# Designing a minibinder against a Kitasatospora ATP-binding protein

The target was an ATP-binding protein from Kitasatospora, or possibly one domain of it.

Target sequence: MRIATYGRPGAGKSTFTGMLADQFVGRGVPVVRIKLGAPLYDLQSIVYQVAGRPLVTPDRQDGLLLNDLGSHLRRINPAALTDTFTRRVEEAVAENPDTVVLCDDARAADIEALDALDFKFVQVWAPDDIRRLRKAGRADLSPGDENHPTEAEITITPSFRVENAGSMQALLVRAEELANGWTS

Starting binder sequence: DLAERYVAQVRDTPRGREYKRKMREIDRLALEKGFSRDEVLSLLRFLYEVYQQGADPDILDRVRDVLRRISR

Co-folded model of the target and the binder:
Amino acid sequence: MRIATYGRPGAGKSTFTGMLADQFVGRGVPVVRIKLGAPLYDLQSIVYQVAGRPLVTPDRQDGLLLNDLGSHLRRINPAALTDTFTRRVEEAVAENPDTVVLCDDARAADIEALDALDFKFVQVWAPDDIRRLRKAGRADLSPGDENHPTEAEITITPSFRVENAGSMQALLVRAEELANGWTS
Amino acid sequence: DLAERYVAQVRDTPRGREYKRKMREIDRLALEKGFSRDEVLSLLRFLYEVYQQGADPDILDRVRDVLRRISR
């Protein structure tokens, strides 16, 4: 089982992915969360170290830097991120074939590679007011540019659509429903 | 009172006390703005996640400022 969650910034993709992970773990199913952008965070850490401002929490986002690093890395090798991601997915499944793989940072450029790996796509959606409030509270080192080419809208038809309209209980119920449907 | 679910999980340190105060302020303001209790709970869960990530409490001032500008 391989699941990619996508949606606009602030929609709650990471939160919902965490709820899905908890549901599978509670059922005794092995779960791994793998980020497509993991190599970009490594590069970000190196840039900050060279700049004399080493990151204390290396999972924080310099959105402007990550956008630029992603663009240049994909220019050098269009498959750089997706090849690394593919290898990590294959290693996780080879270790345990029952492993559920979750990804919450897919971009439009990554959809073809995820589809080739048989990922199911889950769209997470939230009303604009809630999305804006969550964006404002993100602890990013700099915000990304929503107009940057790497932020192109994902327009596929998802396997599932999850409304994150404000009810945490409703969101938890949706995560439980998806986990039940996939572990029958 | 919904804020108290998440506030109770915040450590009683100087940083944690500032988070508690700001979370309560955002709770009250969101309800005054007409957000439903479920919407406020969702926002408070997110703010608790921000706290768990170690962010400076001043980030909640940005959330409050956006909230003040929202028309409902």

All structures here were computed, and every binding outcome was judged from those modelled interfaces rather than measured.

## Helix 3 and the target's Thr15

The first trial, A8S+R45F, was expected to enhance affinity over the starting design. On the binder's helix 3, Arg45 had rested against the target's Met168; Phe45 kept that contact and also reached the target's Thr15. An aromatic ring plausibly suited the methionine and the threonine's methyl group better than a charged chain did. Binder Tyr6 also met Met168, while binder Ser42 lost its hydrogen bond to the target's Arg134. Position 8, on helix 1, made no lasting target contact before or after, though its effect was not tested separately. This design became the reference, the best so far and the basis for further edits.

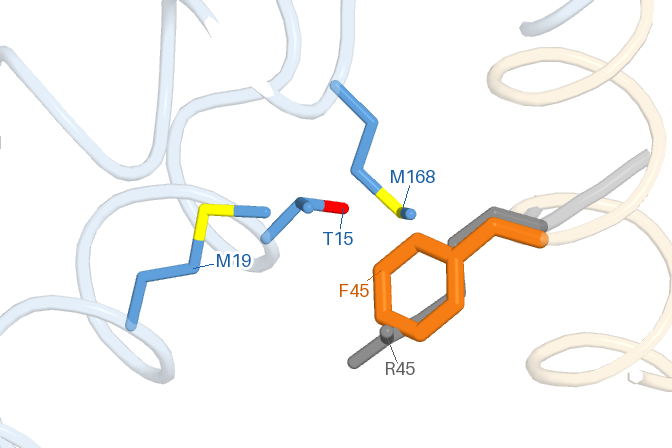
R45F beside the target's Thr15, Met19 and Met168, with the old side chain gray, the new one orange and target residues blue. Here and below, any dashes link polar atoms that lie close in one sampled model; the text goes by what most predictions agree on, which may be fewer bonds.

With F45V+I59Y, predicted binding was much weaker, and the binder could not be placed reliably. Valine may have been too short to span the target's Thr15 and Met168. On helix 4, tyrosine may have crowded the target's Gly137, Arg138 and Ala139, where Ile59 had lain. The reference stayed unchanged.

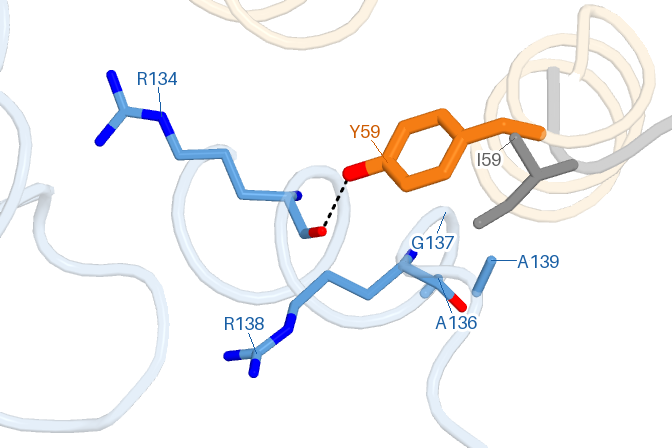
I59Y with the target's Arg134 and Ala136 through Ala139.

Next came F46Y+V50A, and predicted affinity increased. Binder Phe46 had lain against the target's Arg134 and Gly137. Tyr46 stayed against Arg134, touched the target's Thr15, and hydrogen-bonded to both Thr15 and the target's Asn164. The added hydroxyl probably gave these polar groups a partner while preserving the ring. Position 50 only grazed the target as either valine or alanine, although shrinking it may have contributed.

Elsewhere on the binder, Ser42 regained its bond to Arg134, and Gln53 and Ala55 reached the target's Ala139. Binder Glu49 lost a hydrogen bond to Thr15, while Tyr6 and Ile59 left the target's Met168 and Arg138, respectively. Both edits entered the reference.

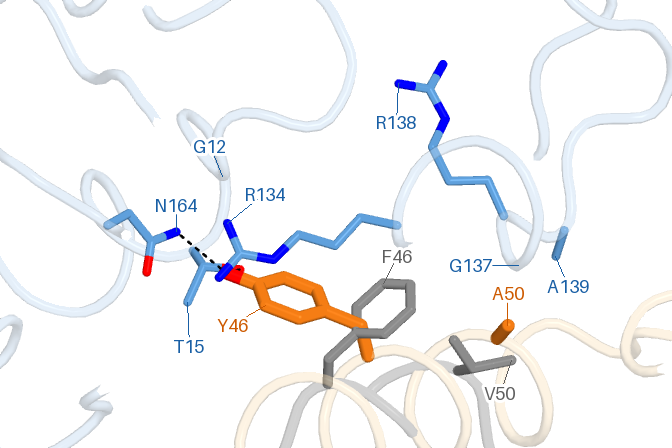
F46Y+V50A among target residues including Thr15, Arg134, Gly137 and Asn164.

## The target's loops near Ala139 and Gly166

Q53M+V63L was expected to reduce affinity greatly. At the end of helix 3, Met53 exchanged glutamine's contact with the target's Ala139 for the target's Asp59 and Arg60, a charged setting for a nonpolar chain. On helix 4, Leu63 touched the target's Leu133 as well as Ala136, which valine had already reached, while binder Val66 shifted from the target's Arg132 to Ala136. The contacts did not clearly explain the loss, and the pair was dropped.

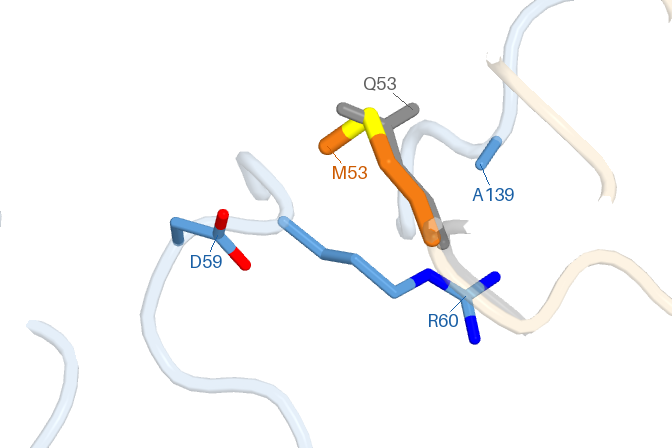
Q53M with the target's Asp59, Arg60 and Ala139.

For S42N+R62N, predicted binding was stronger. Like serine before it, binder Asn42 hydrogen-bonded to the target's Arg134 and touched Met168, but it added hydrogen bonds to the target's Asn164 and the backbone of Gly166. An amide both donates and accepts such bonds, which probably suited this polar cluster. On helix 4, Asn62 gave up arginine's hydrogen bonds to the backbone of the target's Ala136 and Arg138 and simply rested on Ala136. Binder Gln53 and Ala55 drew back from the target's Ala139. Neither edit was isolated, and both passed into the new reference.

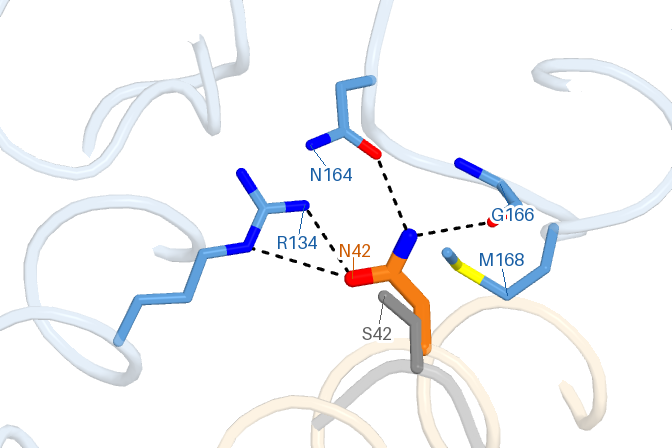
S42N among the target's Arg134, Asn164, Gly166 and Met168.

## Helix 3 along the target's Leu133 and Arg134

After D38T+Y46T, predicted affinity decreased sharply. On the binder, Thr38 touched the target's Gly166 and Ser167 just as aspartate had. Thr46 still met the target's Arg134 but lacked tyrosine's hydrogen bonds to Thr15 and Asn164, presumably because its hydroxyl sat too close to the backbone to reach them. Binder Asn42, Phe45 and Val66 also lost contacts. The reference was retained.

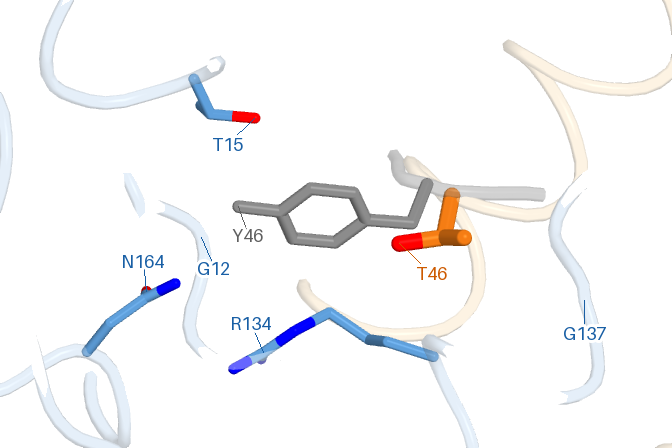
Y46T with nearby target residues, including Thr15, Arg134 and Asn164.

The pair L43Y+L47I gave far weaker predicted binding and was set aside. Binder Leu43 had lain against the target's Leu133. Tyr43 kept that contact, hydrogen-bonded to the Leu133 backbone and reached the target's Arg134, while binder Ile47 lost leucine's faint touch on the target's Gly137. These contacts did not account for the result, but they showed that an extra hydrogen bond need not improve a prediction.

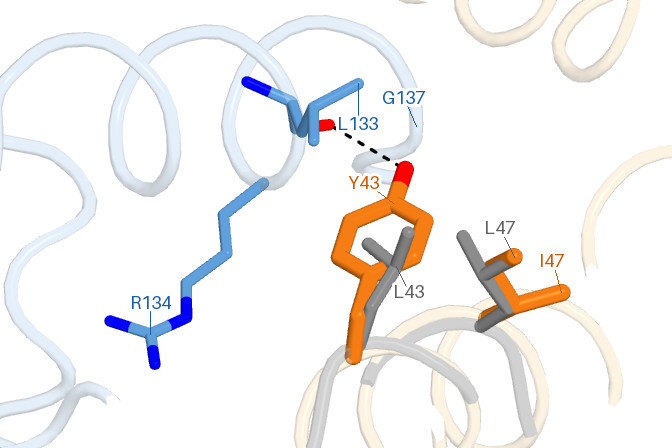
L43Y+L47I beside the target's Leu133, Arg134 and Gly137.

E39R+Y46L was expected to reduce affinity substantially, and no dependable binding arrangement emerged. Leucine at binder position 46 could not supply tyrosine's hydrogen bonds to the target's Thr15 and Asn164. Binder Glu39 had touched the target's Ile130, and reversing its charge may have been unfavorable near an arginine-rich target helix. Neither edit was kept.

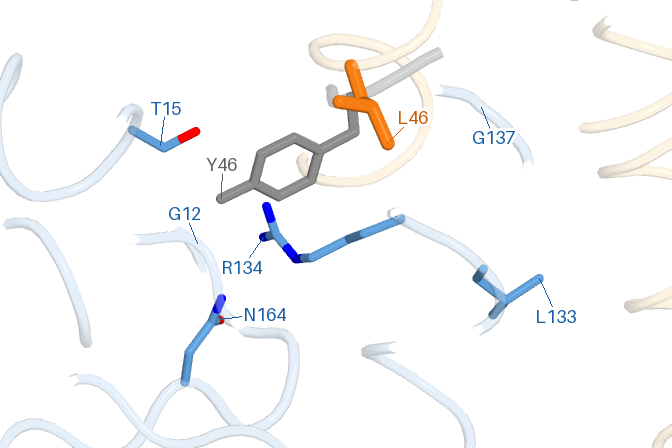
Y46L with target residues including Thr15, Leu133, Arg134 and Asn164.

With L43M+A55V, predicted affinity was essentially unchanged. Binder Met43 took over leucine's contact with the target's Leu133, consistent with a site that accepts a flexible nonpolar chain of similar size. In the binder's loop after helix 3, Val55 met the target's Ala139 more fully than alanine had. This brought no net benefit, so the reference stood.

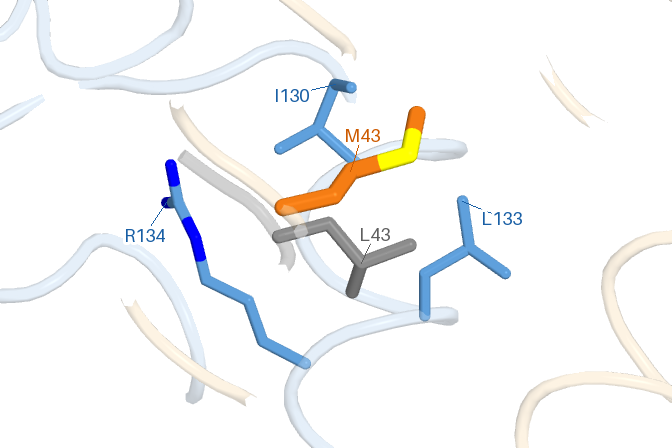
L43M next to the target's Ile130, Leu133 and Arg134.

Predicted binding for D38N+Y46R was much weaker, with no trustworthy model of the complex. Arginine at binder position 46 would have put a positive charge where the tyrosine ring had lain against the target's Arg134, so repulsion was a plausible cause. Asn38 also removed the binder's negative charge beside the target's Gly166 and Ser167. The pair was discarded.

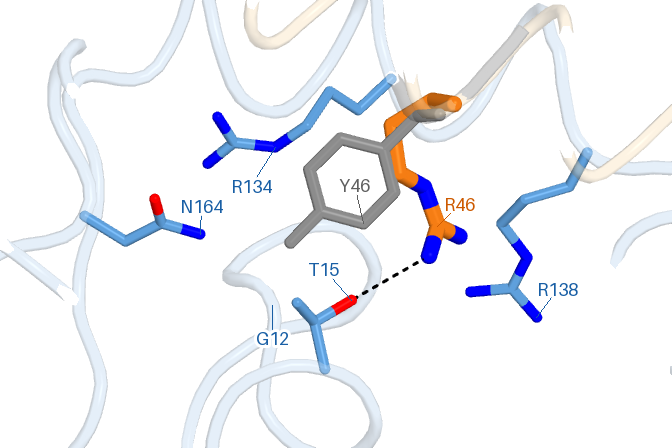
Y46R with target residues including Thr15, Arg134, Arg138 and Asn164.

## The start of helix 3 and the loop before it

D38L+F45L brought a large decrease in predicted affinity. Binder Leu38 only brushed the target's Gly166 and Ser167, a polar turn that probably offered it little. Leu45 held on to the target's Met168 but missed Thr15, and binder Asn42 lost its Met168 contact. Like the original arginine, leucine covered less of this patch than phenylalanine, which remained in the reference along with Asp38.

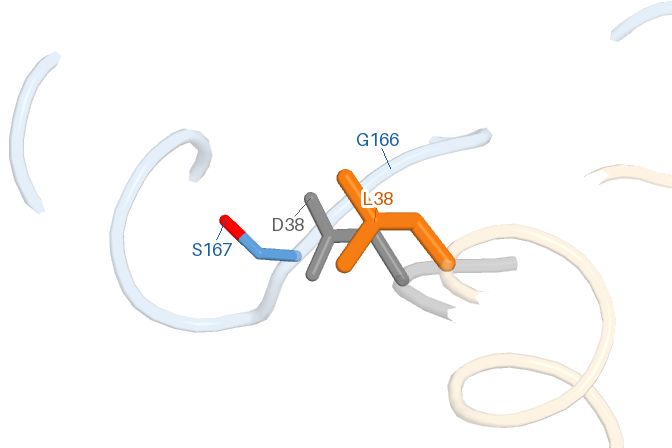
D38L beside the target's Gly166 and Ser167.

F35N+D38N was also expected to reduce affinity markedly, and the binder's position became uncertain. Phe35, in the binder loop preceding helix 3, had covered the target's Asp129 and Leu133. A small polar amide probably could not shield that leucine in the same way, although the loss of charge at binder position 38 may also have mattered. Neither edit went forward.

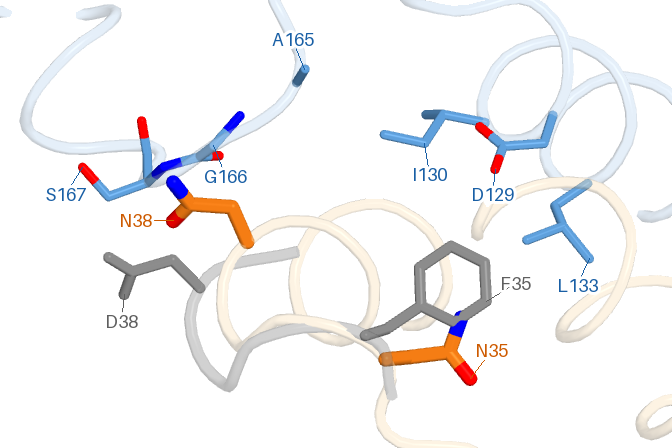
F35N+D38N, laid onto the reference's pose, with target residues including Asp129, Leu133, Gly166 and Ser167.

## Helix 4 and the adjoining face of helix 3

For I59K+L67M, predicted affinity fell steeply, and the model settled on no reliable placement. On the binder's helix 4, Ile59 had touched the target's Gly137, and Leu67 the target's Leu133. Lysine would have brought a positive charge near the target's Arg138, while methionine may have fitted Leu133 less snugly. The reference was unchanged.

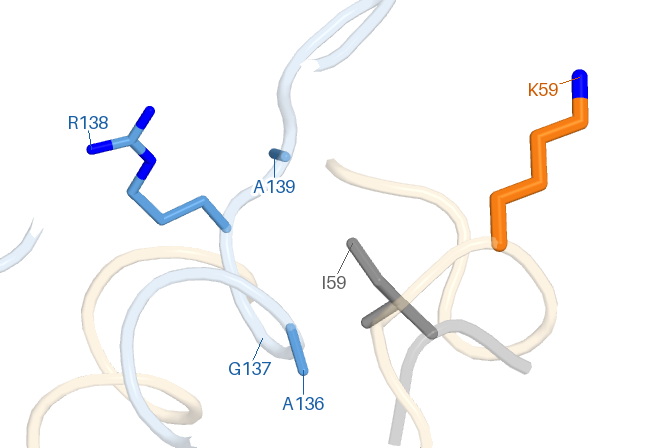
I59K, laid onto the reference's pose, beside the target's Ala136 through Ala139.

N42W+V63Y made predicted binding far weaker and left the complex without a credible arrangement. Tryptophan at binder position 42 was probably too bulky to reproduce asparagine's hydrogen bonds to the target's Arg134, Asn164 and Gly166. Tyrosine may likewise have overfilled the space where binder Val63 met the target's Ala136. Both were rejected.

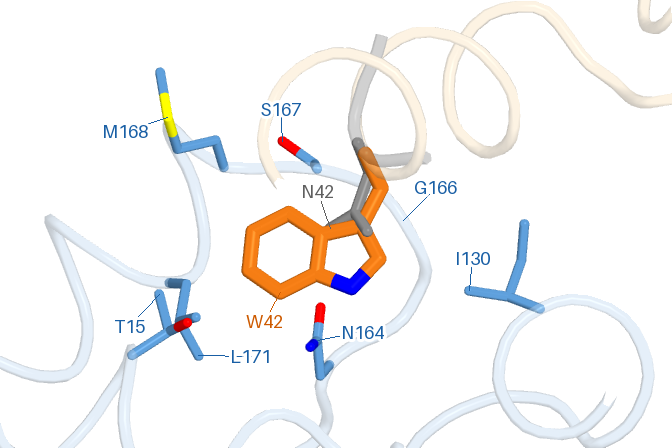
N42W among target residues including Asn164, Gly166, Ser167 and Met168.

Q53N+I59V left predicted affinity about the same, and the reference was kept. Binder Gln53 had only skimmed the target's Arg60 and Ala139, so Asn53 gave up little by making no lasting contact. Binder Val59 preserved isoleucine's contact with the target's Gly137. Set beside the tyrosine and lysine variants, this suggested that a compact nonpolar residue suited position 59.

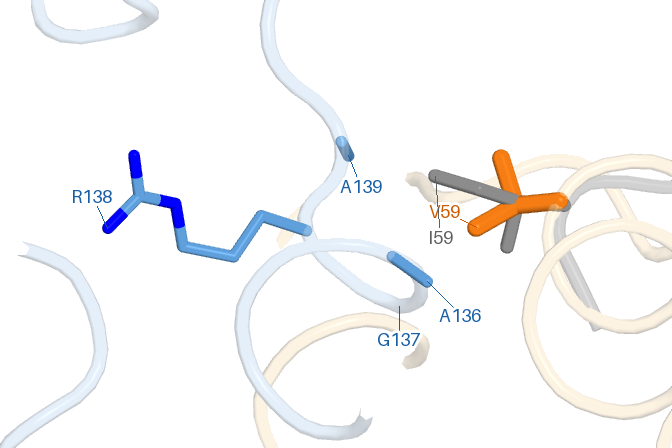
I59V next to the target's Ala136, Gly137, Arg138 and Ala139.

With N42T+L43V, predicted affinity decreased greatly. Binder Thr42 kept the hydrogen bond to the backbone of the target's Gly166 but lost those to Arg134 and Asn164, along with the Met168 contact. Val43 still touched the target's Leu133, while binder Tyr46 lost its bond to the target's Thr15. Shorter, beta-branched side chains at adjacent helical positions may have disturbed the whole polar network. The pair was not adopted.

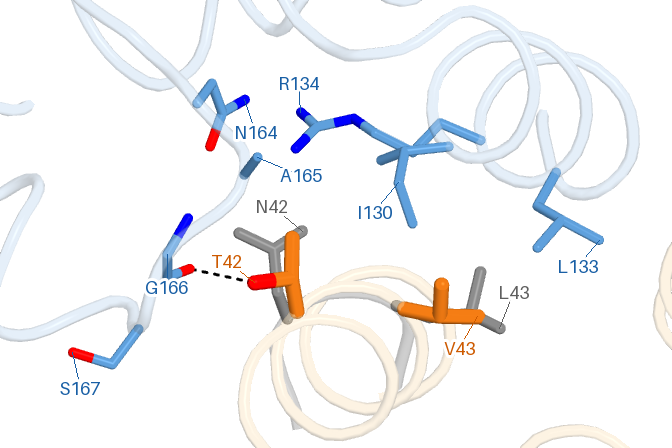
N42T+L43V with target residues including Leu133, Arg134, Asn164 and Gly166.

A50T+N62Y was expected to reduce affinity considerably. Binder Thr50, like alanine, only grazed the target near Gly137 and Ala139, and Tyr62 rested on the target's Ala136 as asparagine had. However, the binder shifted, breaking its Tyr46 hydrogen bond to the target's Thr15 and its Val66 contact with the target's Arg132. Added bulk at either site may have caused the move, and both edits were dropped.

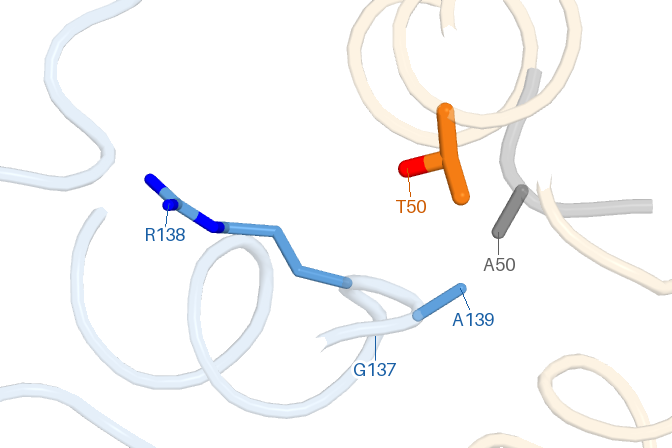
A50T beside the target's Gly137, Arg138 and Ala139.

Under L43M+Y46W, predicted binding was much weaker. Binder Met43 again touched the target's Leu133. Trp46 lay against the target's Leu133 and Arg134 but lacked tyrosine's hydrogen bonds to Thr15 and Asn164. Binder Glu39 and Phe45 also lost their contacts with the target's Ile130 and Thr15, respectively. Because L43M had been tolerated in another pair, tryptophan was the likelier cause. The reference stayed in place.

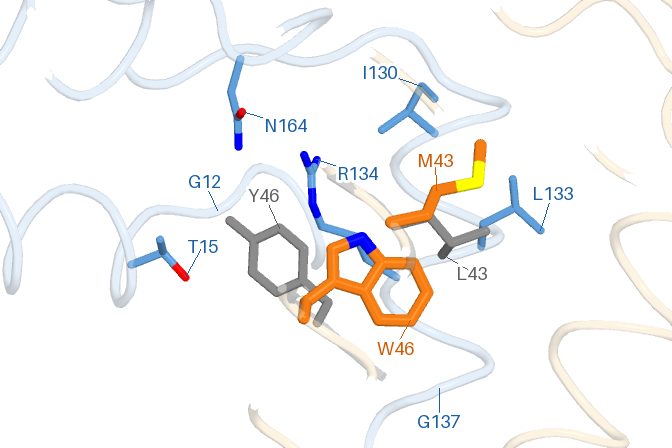
L43M+Y46W among target residues including Thr15, Leu133, Arg134 and Asn164.

## The whole interface

The best design overall carried A8S+S42N+R45F+F46Y+V50A+R62N. Its predicted binding was far stronger than the starting design's, and its interface was modelled with confidence.

Best binder sequence: DLAERYVSQVRDTPRGREYKRKMREIDRLALEKGFSRDEVLNLLFYLYEAYQQGADPDILDNVRDVLRRISR

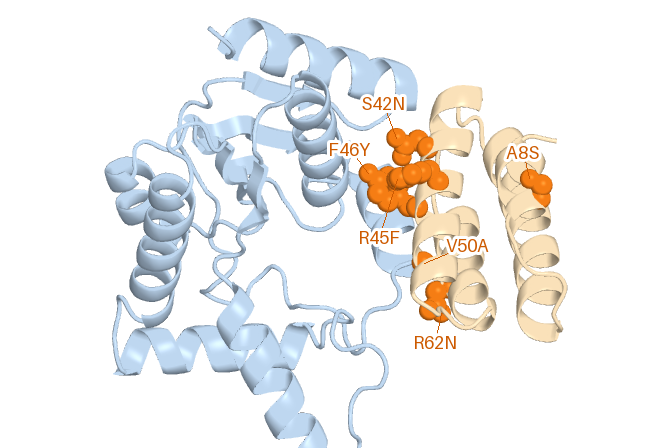
The final complex, with the target pale blue, the binder pale orange and side chains that differ from the start shown as orange spheres.

The predictions favored a helix 3 that combined rings with well-placed polar groups, although paired edits made each residue's share an inference. On the binder, tyrosine was preferred at 46, with its ring against the target's Arg134 and its hydroxyl reaching Thr15 and Asn164. Asparagine at 42 linked the target's Arg134, Asn164 and Gly166, and phenylalanine at 45 spanned the target's Thr15 and Met168. Every variant that replaced the binder's Asp38 fared worse, though that position was never changed alone.

Around the target's Leu133, the favored designs kept nonpolar binder residues: Phe35, leucine or methionine at 43, Val66, Leu67 and Ile70, with Arg72 forming a salt bridge to the target's Asp129 nearby. Facing the target's Ala136 and Gly137, they used compact side chains: Ala50, isoleucine or valine at 59, Asn62 and Val63. The predictions argued against large rings at binder positions 42, 43, 59, 62 and 63, against new positive charges near the target's arginines, and against edits that broke the hydrogen bonds of the binder's Asn42 and Tyr46.